Student: The target is the DUF6966 domain-containing protein from Enterobacterales.

Target sequence: MKSNIKVLLNKIIELLISCNESVWSKKLMYFREHLDSDYDHALSGIRSIFGGAGSFNDLILQNNGKMLREENNALNKLQDELYSLAKAENSTRNI

Starting minibinder: MKEKYEKILKNFFEIDDPEIFAKILEVLMILGKFAKNEKEFNAAIIFAMRVYKRLRREKKYGQ

Predicted structure:
């Protein structure tokens, strides 16, 4: 579970950096760094970014005001996977 | 100019669900109608993508 989350974070971070999304890439790097040292804190942080307006769910990758096509489609898929893993891991750890 | 917007959606959005496609098409047609320039039209596309992401997640995980 943790290794799958790391793989997803790495893929998302690479995509965000390639699109100059430094705010979100830095936030995800923080969570990646803490997966080994404080797993529950990192998971809580990951789950929290999927809430509400202005959250990670609202991020649209763009260049000079124009939406990026392939990058946003890739981001949507990776976000779904990360959300699903973070939600499933929460259920497992509440025992 | 429904056909214009349908082409835009097919080129920019990977939407499998015909119900979601119809809803996003309606959003884009409404916002595109009021767009006065290229900047406003690009903003309409971005907004439509945001609506799509919310609908898709709601359908996949909220039901």

Tutor: All structures and binding effects discussed here are inferred by computation, not observed.

Student: What happens with binder edits E14D, in a loop, and K53Y and Y61V, in helix 3?

Tutor: The predicted effect is strongly negative, with no reliable bound arrangement. In the starting design, binder K53 hydrogen-bonds to target N76, Q79 and the L59 backbone, while E14 pairs with target K77 and Y61 lies against target D80 and Y83. A bulky tyrosine may be unable to replace lysine's slender, charged hydrogen-bond donor, but the three edits share the blame. The start remains the incumbent, our best design so far.

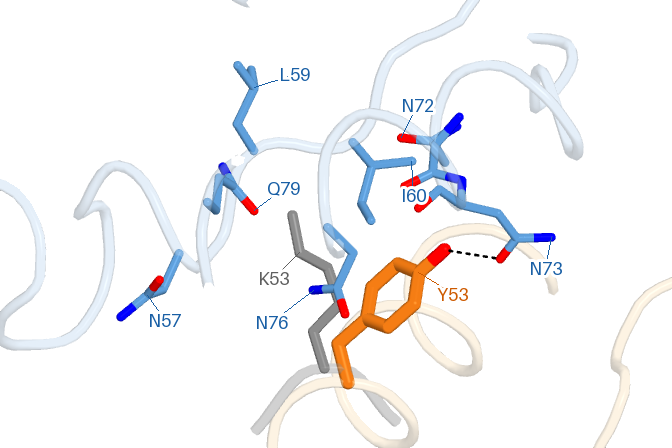
Binder edit K53Y near target L59, N76 and Q79, with the old side chain gray, the new one orange and target residues blue. The close-ups each come from a single predicted structure, whose polar contacts are dashed; the discussion ignores those that don't recur across predictions.

Student: And E14D alone?

Tutor: The predicted effect is neutral, so it is not kept. The shorter aspartate loses the salt bridge to target K77 and only grazes target N73. That bridge appears dispensable, and this edit alone does not explain the previous loss.

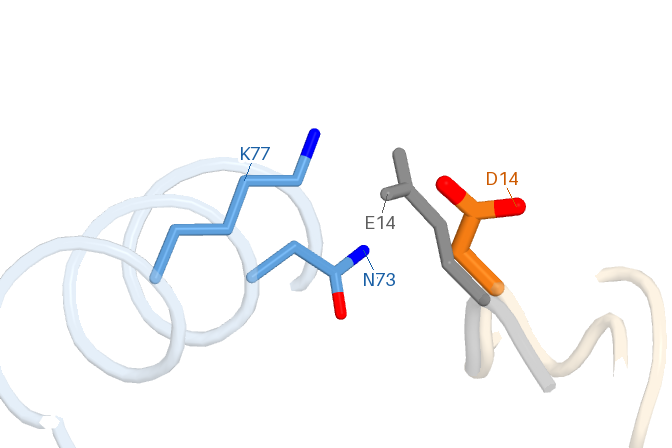
Binder edit E14D with target N73 and K77.

Student: What about R50A and Y61F in helix 3?

Tutor: There is no appreciable predicted change, and the incumbent stays. Binder position 50 trades its hydrogen bond and packing with target D58 for contact with target I60. F61, lacking a hydroxyl, loses the hydrogen bond to the target's D80 backbone but rests against D80, Y83 and S84. Neither hydrogen bond seems essential.

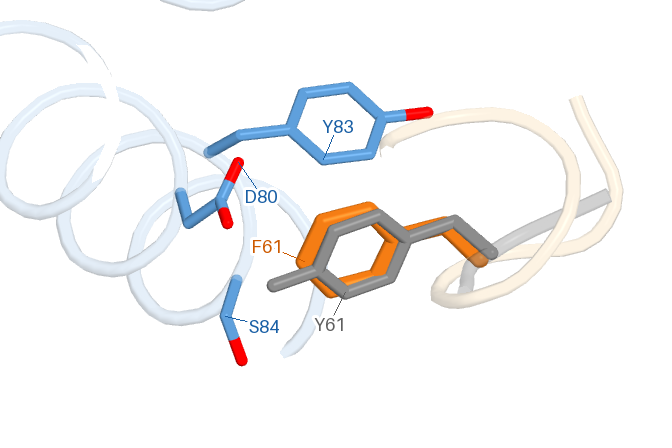
Binder edit Y61F with target D80, Y83 and S84.

Student: How does a variant with F12Y in helix 1, N37T in a loop, R50Y and Y61A fare?

Tutor: It is predicted to be level with the incumbent and is set aside. Binder Y12 keeps target M67 but loses R69, Y50 covers target D58 and I60, and position 37 stays off the interface. A61 gives up its contacts, and binder K53 loses its bond to the target's L59 backbone. Gains and losses may cancel, but an aromatic ring at 61 looks optional.

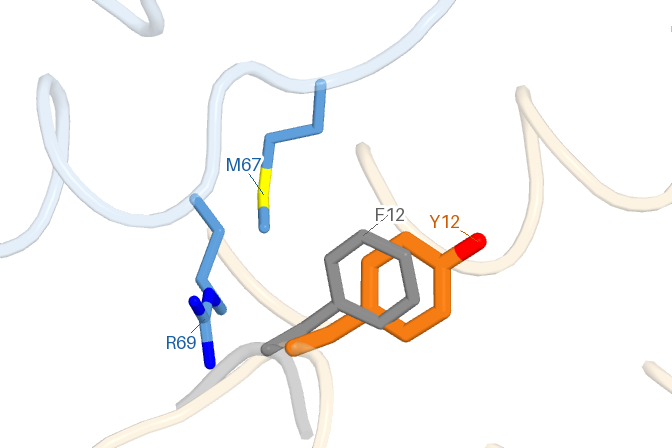
Binder edit F12Y with target M67 and R69.

Student: Suppose we combine the loop edit A35I with I46L, R50Y and R57F in helix 3?

Tutor: That gives a predicted gain and becomes the incumbent. Binder R57 touched only target N57, whereas phenylalanine also reaches target F50 and Y83, plausibly a better match for those aromatic neighbors. Binder L46 keeps target Q62 and M67 while exchanging I60 for G65. Y50 lies against target D58 without arginine's hydrogen bond, and I35 makes no lasting contact. Binder E14 also gains bonds to target R69 and N73. No single edit can take the credit.

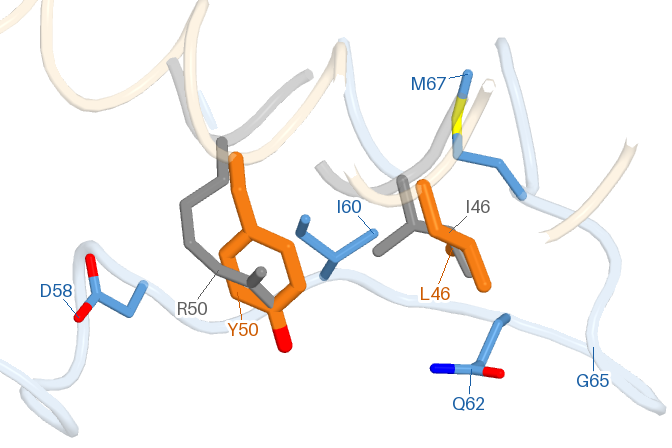
Binder edits I46L and R50Y with target D58, I60, Q62, G65 and M67.

Student: What does R56T, also in helix 3, do?

Tutor: Its predicted effect is neutral, so R56 stays. Threonine is too short to keep arginine's packing on target N76 and has no charge to pair with target D80. Binder Y61 gains a hydrogen bond to D80 and K53 meets target I60, which may compensate.

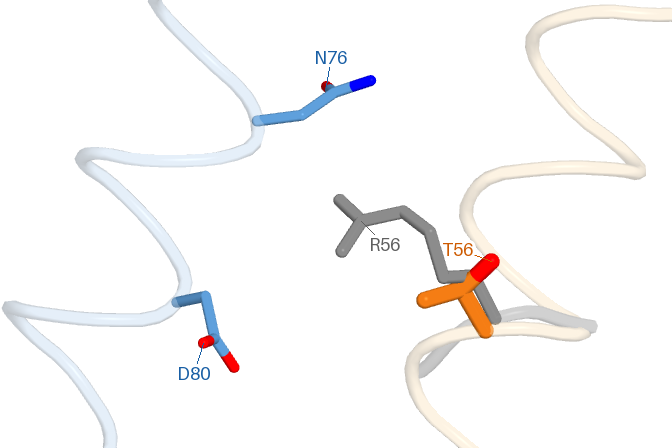
Binder edit R56T with target N76 and D80.

Student: How about N11E and F12L in helix 1, with M49Y and F57R in helix 3?

Tutor: The prediction hardly moves, and none is adopted. Binder Y49 keeps methionine's contacts with target I60 and M67 and adds hydrogen bonds to N73, N76 and the N72 backbone. However, R57 gives up target F50 and Y83, and L12 merely brushes target M67, R69 and N73. E11 retains the backbone bond to target R69. New polar contacts may be offsetting lost aromatic packing.

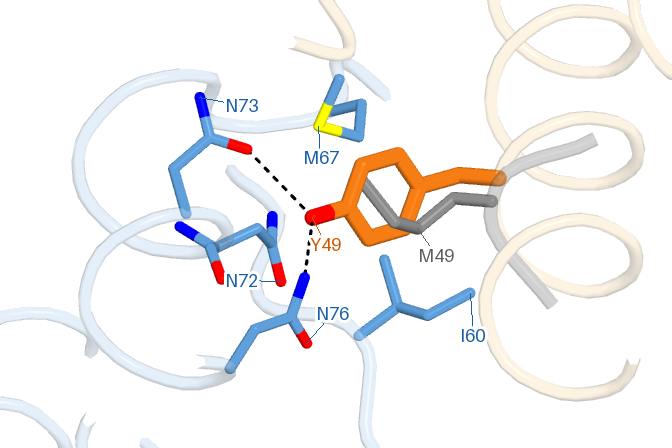
Binder edit M49Y with target I60, M67, N72, N73 and N76.

Student: And E14G by itself?

Tutor: A predicted loss, so E14 remains. Glycine gives up the incumbent's salt bridge to target R69 and its hydrogen bond and packing with target N73. Since aspartate was tolerated in the starting design with little contact, the cost may come from losing the negative charge or from making the loop more flexible.

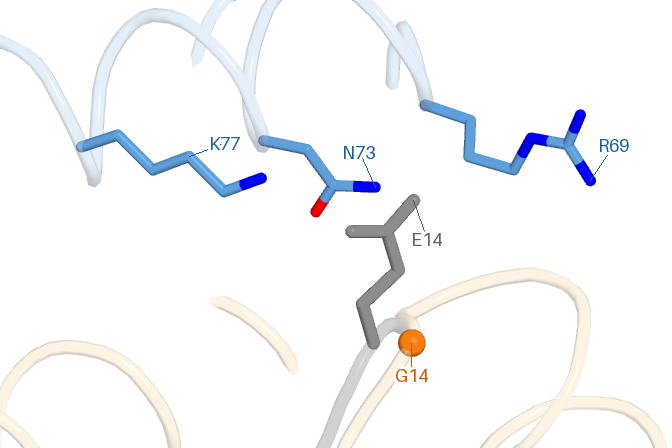
Binder edit E14G with target R69, N73 and K77.

Student: What comes of E14Q, M49L and K53D together?

Tutor: The predicted effect is strongly negative, leaving no dependable model of the complex, and the variant is dropped. Q14 removes a charge, and L49 puts a branched side chain where methionine met target I60 and M67. D53 is short and negative, unable to donate lysine's hydrogen bonds to target L59, N76 and Q79. That is a plausible cause, though not an isolated one.

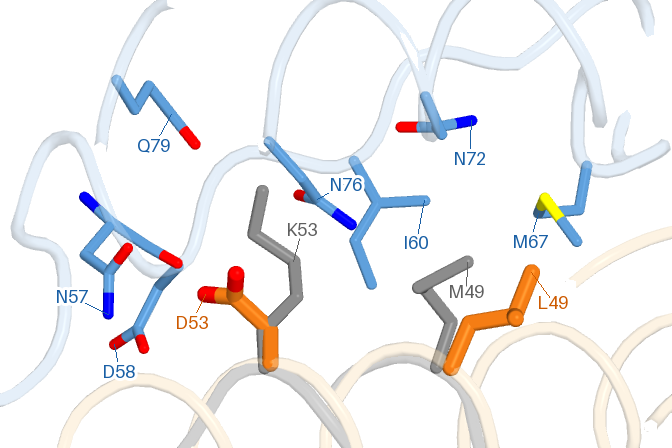
Binder edits K53D and M49L, laid onto the earlier design's pose, with target I60, M67, N76 and Q79.

Student: What about F12Y, K53M and R56P?

Tutor: This is a large predicted loss with no credible docking, so the incumbent holds. Methionine has roughly lysine's reach but lacks the amino group that bonded to the target. Proline removes binder R56's salt bridge to target D80 and may distort helix 3. F12Y appeared earlier in a neutral variant, so I suspect the other two edits more.

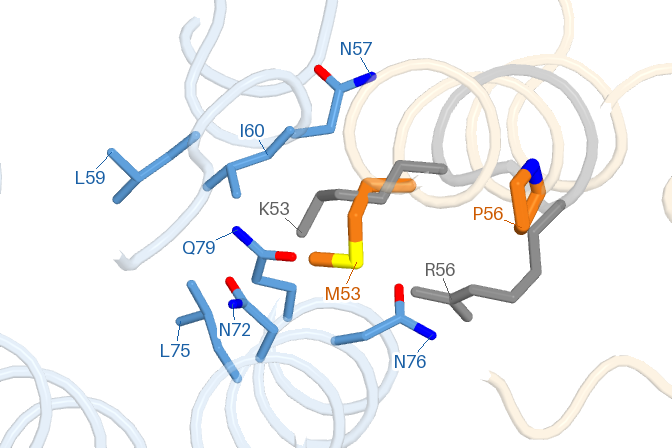
Binder edits K53M and R56P with target L59, I60, N76 and Q79.

Student: What is the effect of N11Y alone?

Tutor: The predicted effect is positive, and this variant becomes the incumbent. Binder N11 made a backbone hydrogen bond to target R69, while tyrosine packs against that arginine, whose flat, charged end suits an aromatic ring. Binder F12 regains R69, and both F12 and E14 form backbone hydrogen bonds with target N73. E14 loses its R69 salt bridge and earlier N73 hydrogen bond, apparently an affordable exchange.

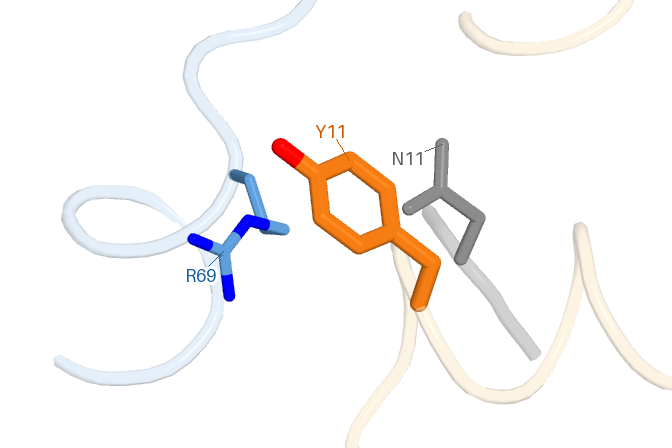
Binder edit N11Y with target R69.

Student: And L9V in helix 1 with Y61A?

Tutor: They bring a predicted gain, and both are carried forward. Binder position 9 has no persistent target contact either way. A61 loses tyrosine's hydrogen bonds to target D80 and S84 and just skims Y83, while binder K60 loses its D80 salt bridge. Elsewhere, binder M49 gains target N72, F57 gains G51, and K53 shifts its packing from target N57 to L59. Helix 3 may settle differently, but the contacts do not clearly explain the gain.

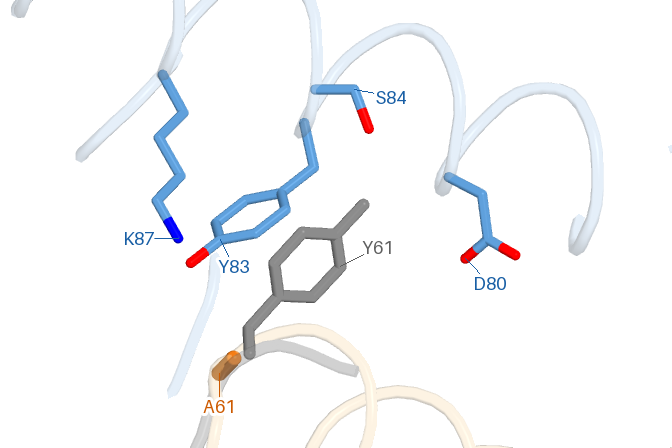
Binder edit Y61A with target D80, Y83, S84 and K87.

Student: How do K2R, I8V and F12Y in helix 1 fare with E58R in helix 3?

Tutor: No real change is predicted, and the incumbent stays. Binder positions 2, 8 and 58 do not engage the target before or after. Y12 reproduces phenylalanine's packing on target M67 and R69 and its backbone bond to N73.

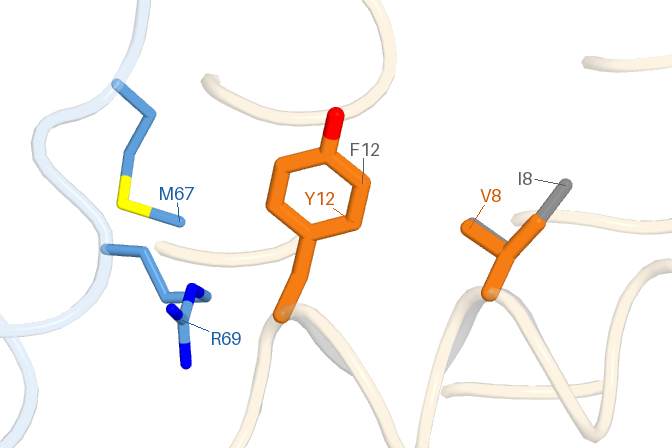
Binder edits F12Y and I8V with target M67 and R69.

Student: What if F12Y is the only edit?

Tutor: The predicted effect is neutral, so F12 is retained. Position 12 keeps the same contacts, although binder K53 stops packing on target L59. The ring seems to do the work, and the added hydroxyl finds no partner on the target.

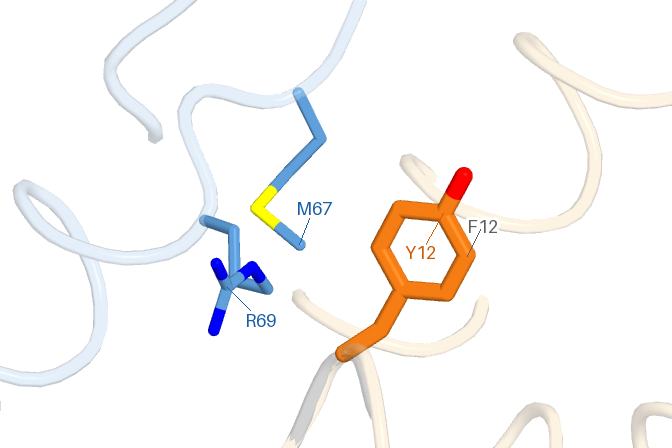
Binder edit F12Y with target M67 and R69.

Student: And Y11N and L46I together with F12Y?

Tutor: The variant shows a large predicted loss and is discarded. Binder N11 scarcely reaches target R69, and Y12 keeps only M67. I46 touches target I60 and M67 but loses leucine's contacts with Q62 and G65. Because F12Y alone is neutral, the two reversions are the likely cause, consistent with the earlier gain from N11Y, though their shares are unknown.

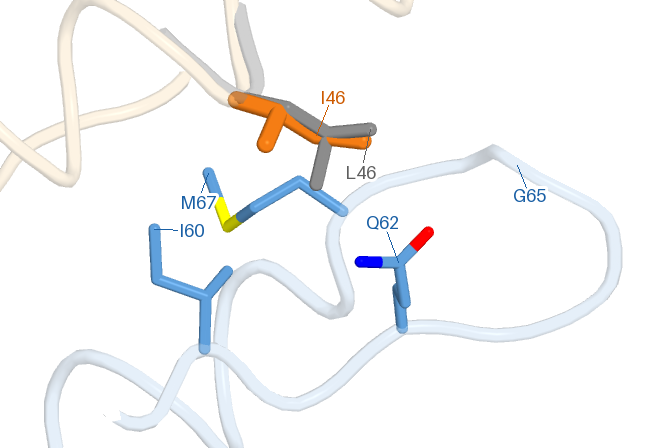
Binder edit L46I with target I60, Q62, G65 and M67.

Student: What happens with E38L, L46A and Y52D, all in helix 3?

Tutor: The predicted effect is strongly negative, with no trustworthy placement on the target, so the incumbent stands. L38 cannot form glutamate's salt bridge with target K66, and A46 removes most of the side chain that met target Q62, G65 and M67. Binder Y52 only brushed target N73 and N76, but aspartate there might destabilize the helix. Any of these could contribute.

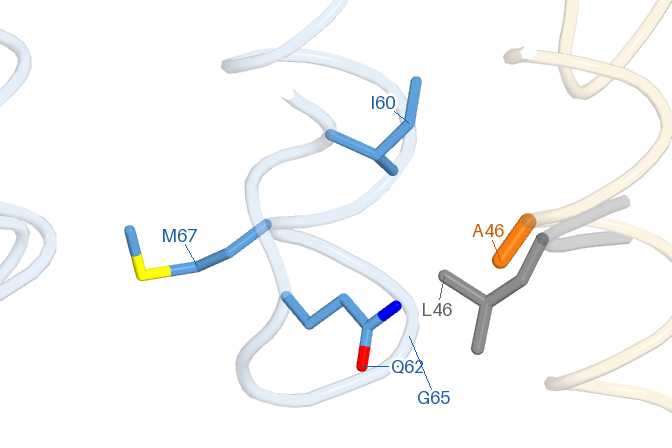
Binder edit L46A with target I60, Q62, G65 and M67.

Student: What about E6I in helix 1, A61Q, and Q63E at the binder's tail?

Tutor: The result is a predicted gain, and all three are kept. Binder E63 forms a backbone hydrogen bond with target K87, where glutamine had no steady contact, and its negative charge may suit that lysine. Q61 lightly touches target Y83 and K87, while I6 stays off the interface. Their separate contributions are unresolved.

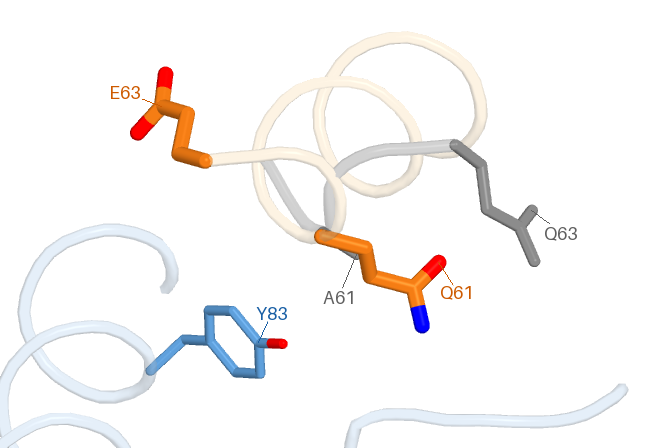
Binder edits A61Q and Q63E with target Y83.

Student: Which design is best overall, and what does this target want?

Tutor: That variant is best, with a confidently modelled interface and a large predicted gain over the start. It carries E6I, L9V, N11Y, A35I, I46L, R50Y, R57F, Y61Q and Q63E.

Final sequence: MKEKYIKIVKYFFEIDDPEIFAKILEVLMILGKFIKNEKEFNAAILFAMYVYKRLRFEKKQGE

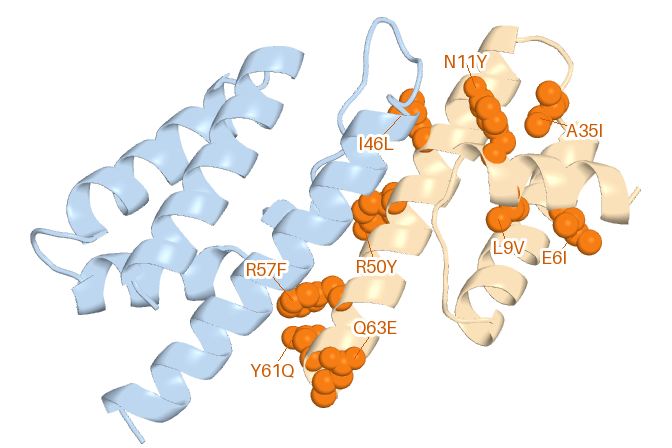
The whole final complex, with the target pale blue, the binder pale orange and side chains that differ from the start as orange spheres.

Tutor: The predictions favor aromatic rings at binder positions 11 and 12, against target R69 and M67, with Y11 the one gain traced to a single edit. Along helix 3, they favor hydrophobic I45, L46 and M49 around target M67, and F57 beside target F50 and Y83, though these preferences are not isolated. Lysine at binder 53 appears central, bonding to target L59, N76 and Q79: every variant replacing it loses a reliable pose, always alongside other edits.

Around these, the favored design pairs binder E14 with target K77, E38 with K66, R54 with D58 and R56 with D80, and puts E63 near target K87. Binder positions 50 and 61 look tolerant. The predictions argue against glycine at 14 and, less directly, against replacing K53, shrinking L46 or putting proline into helix 3.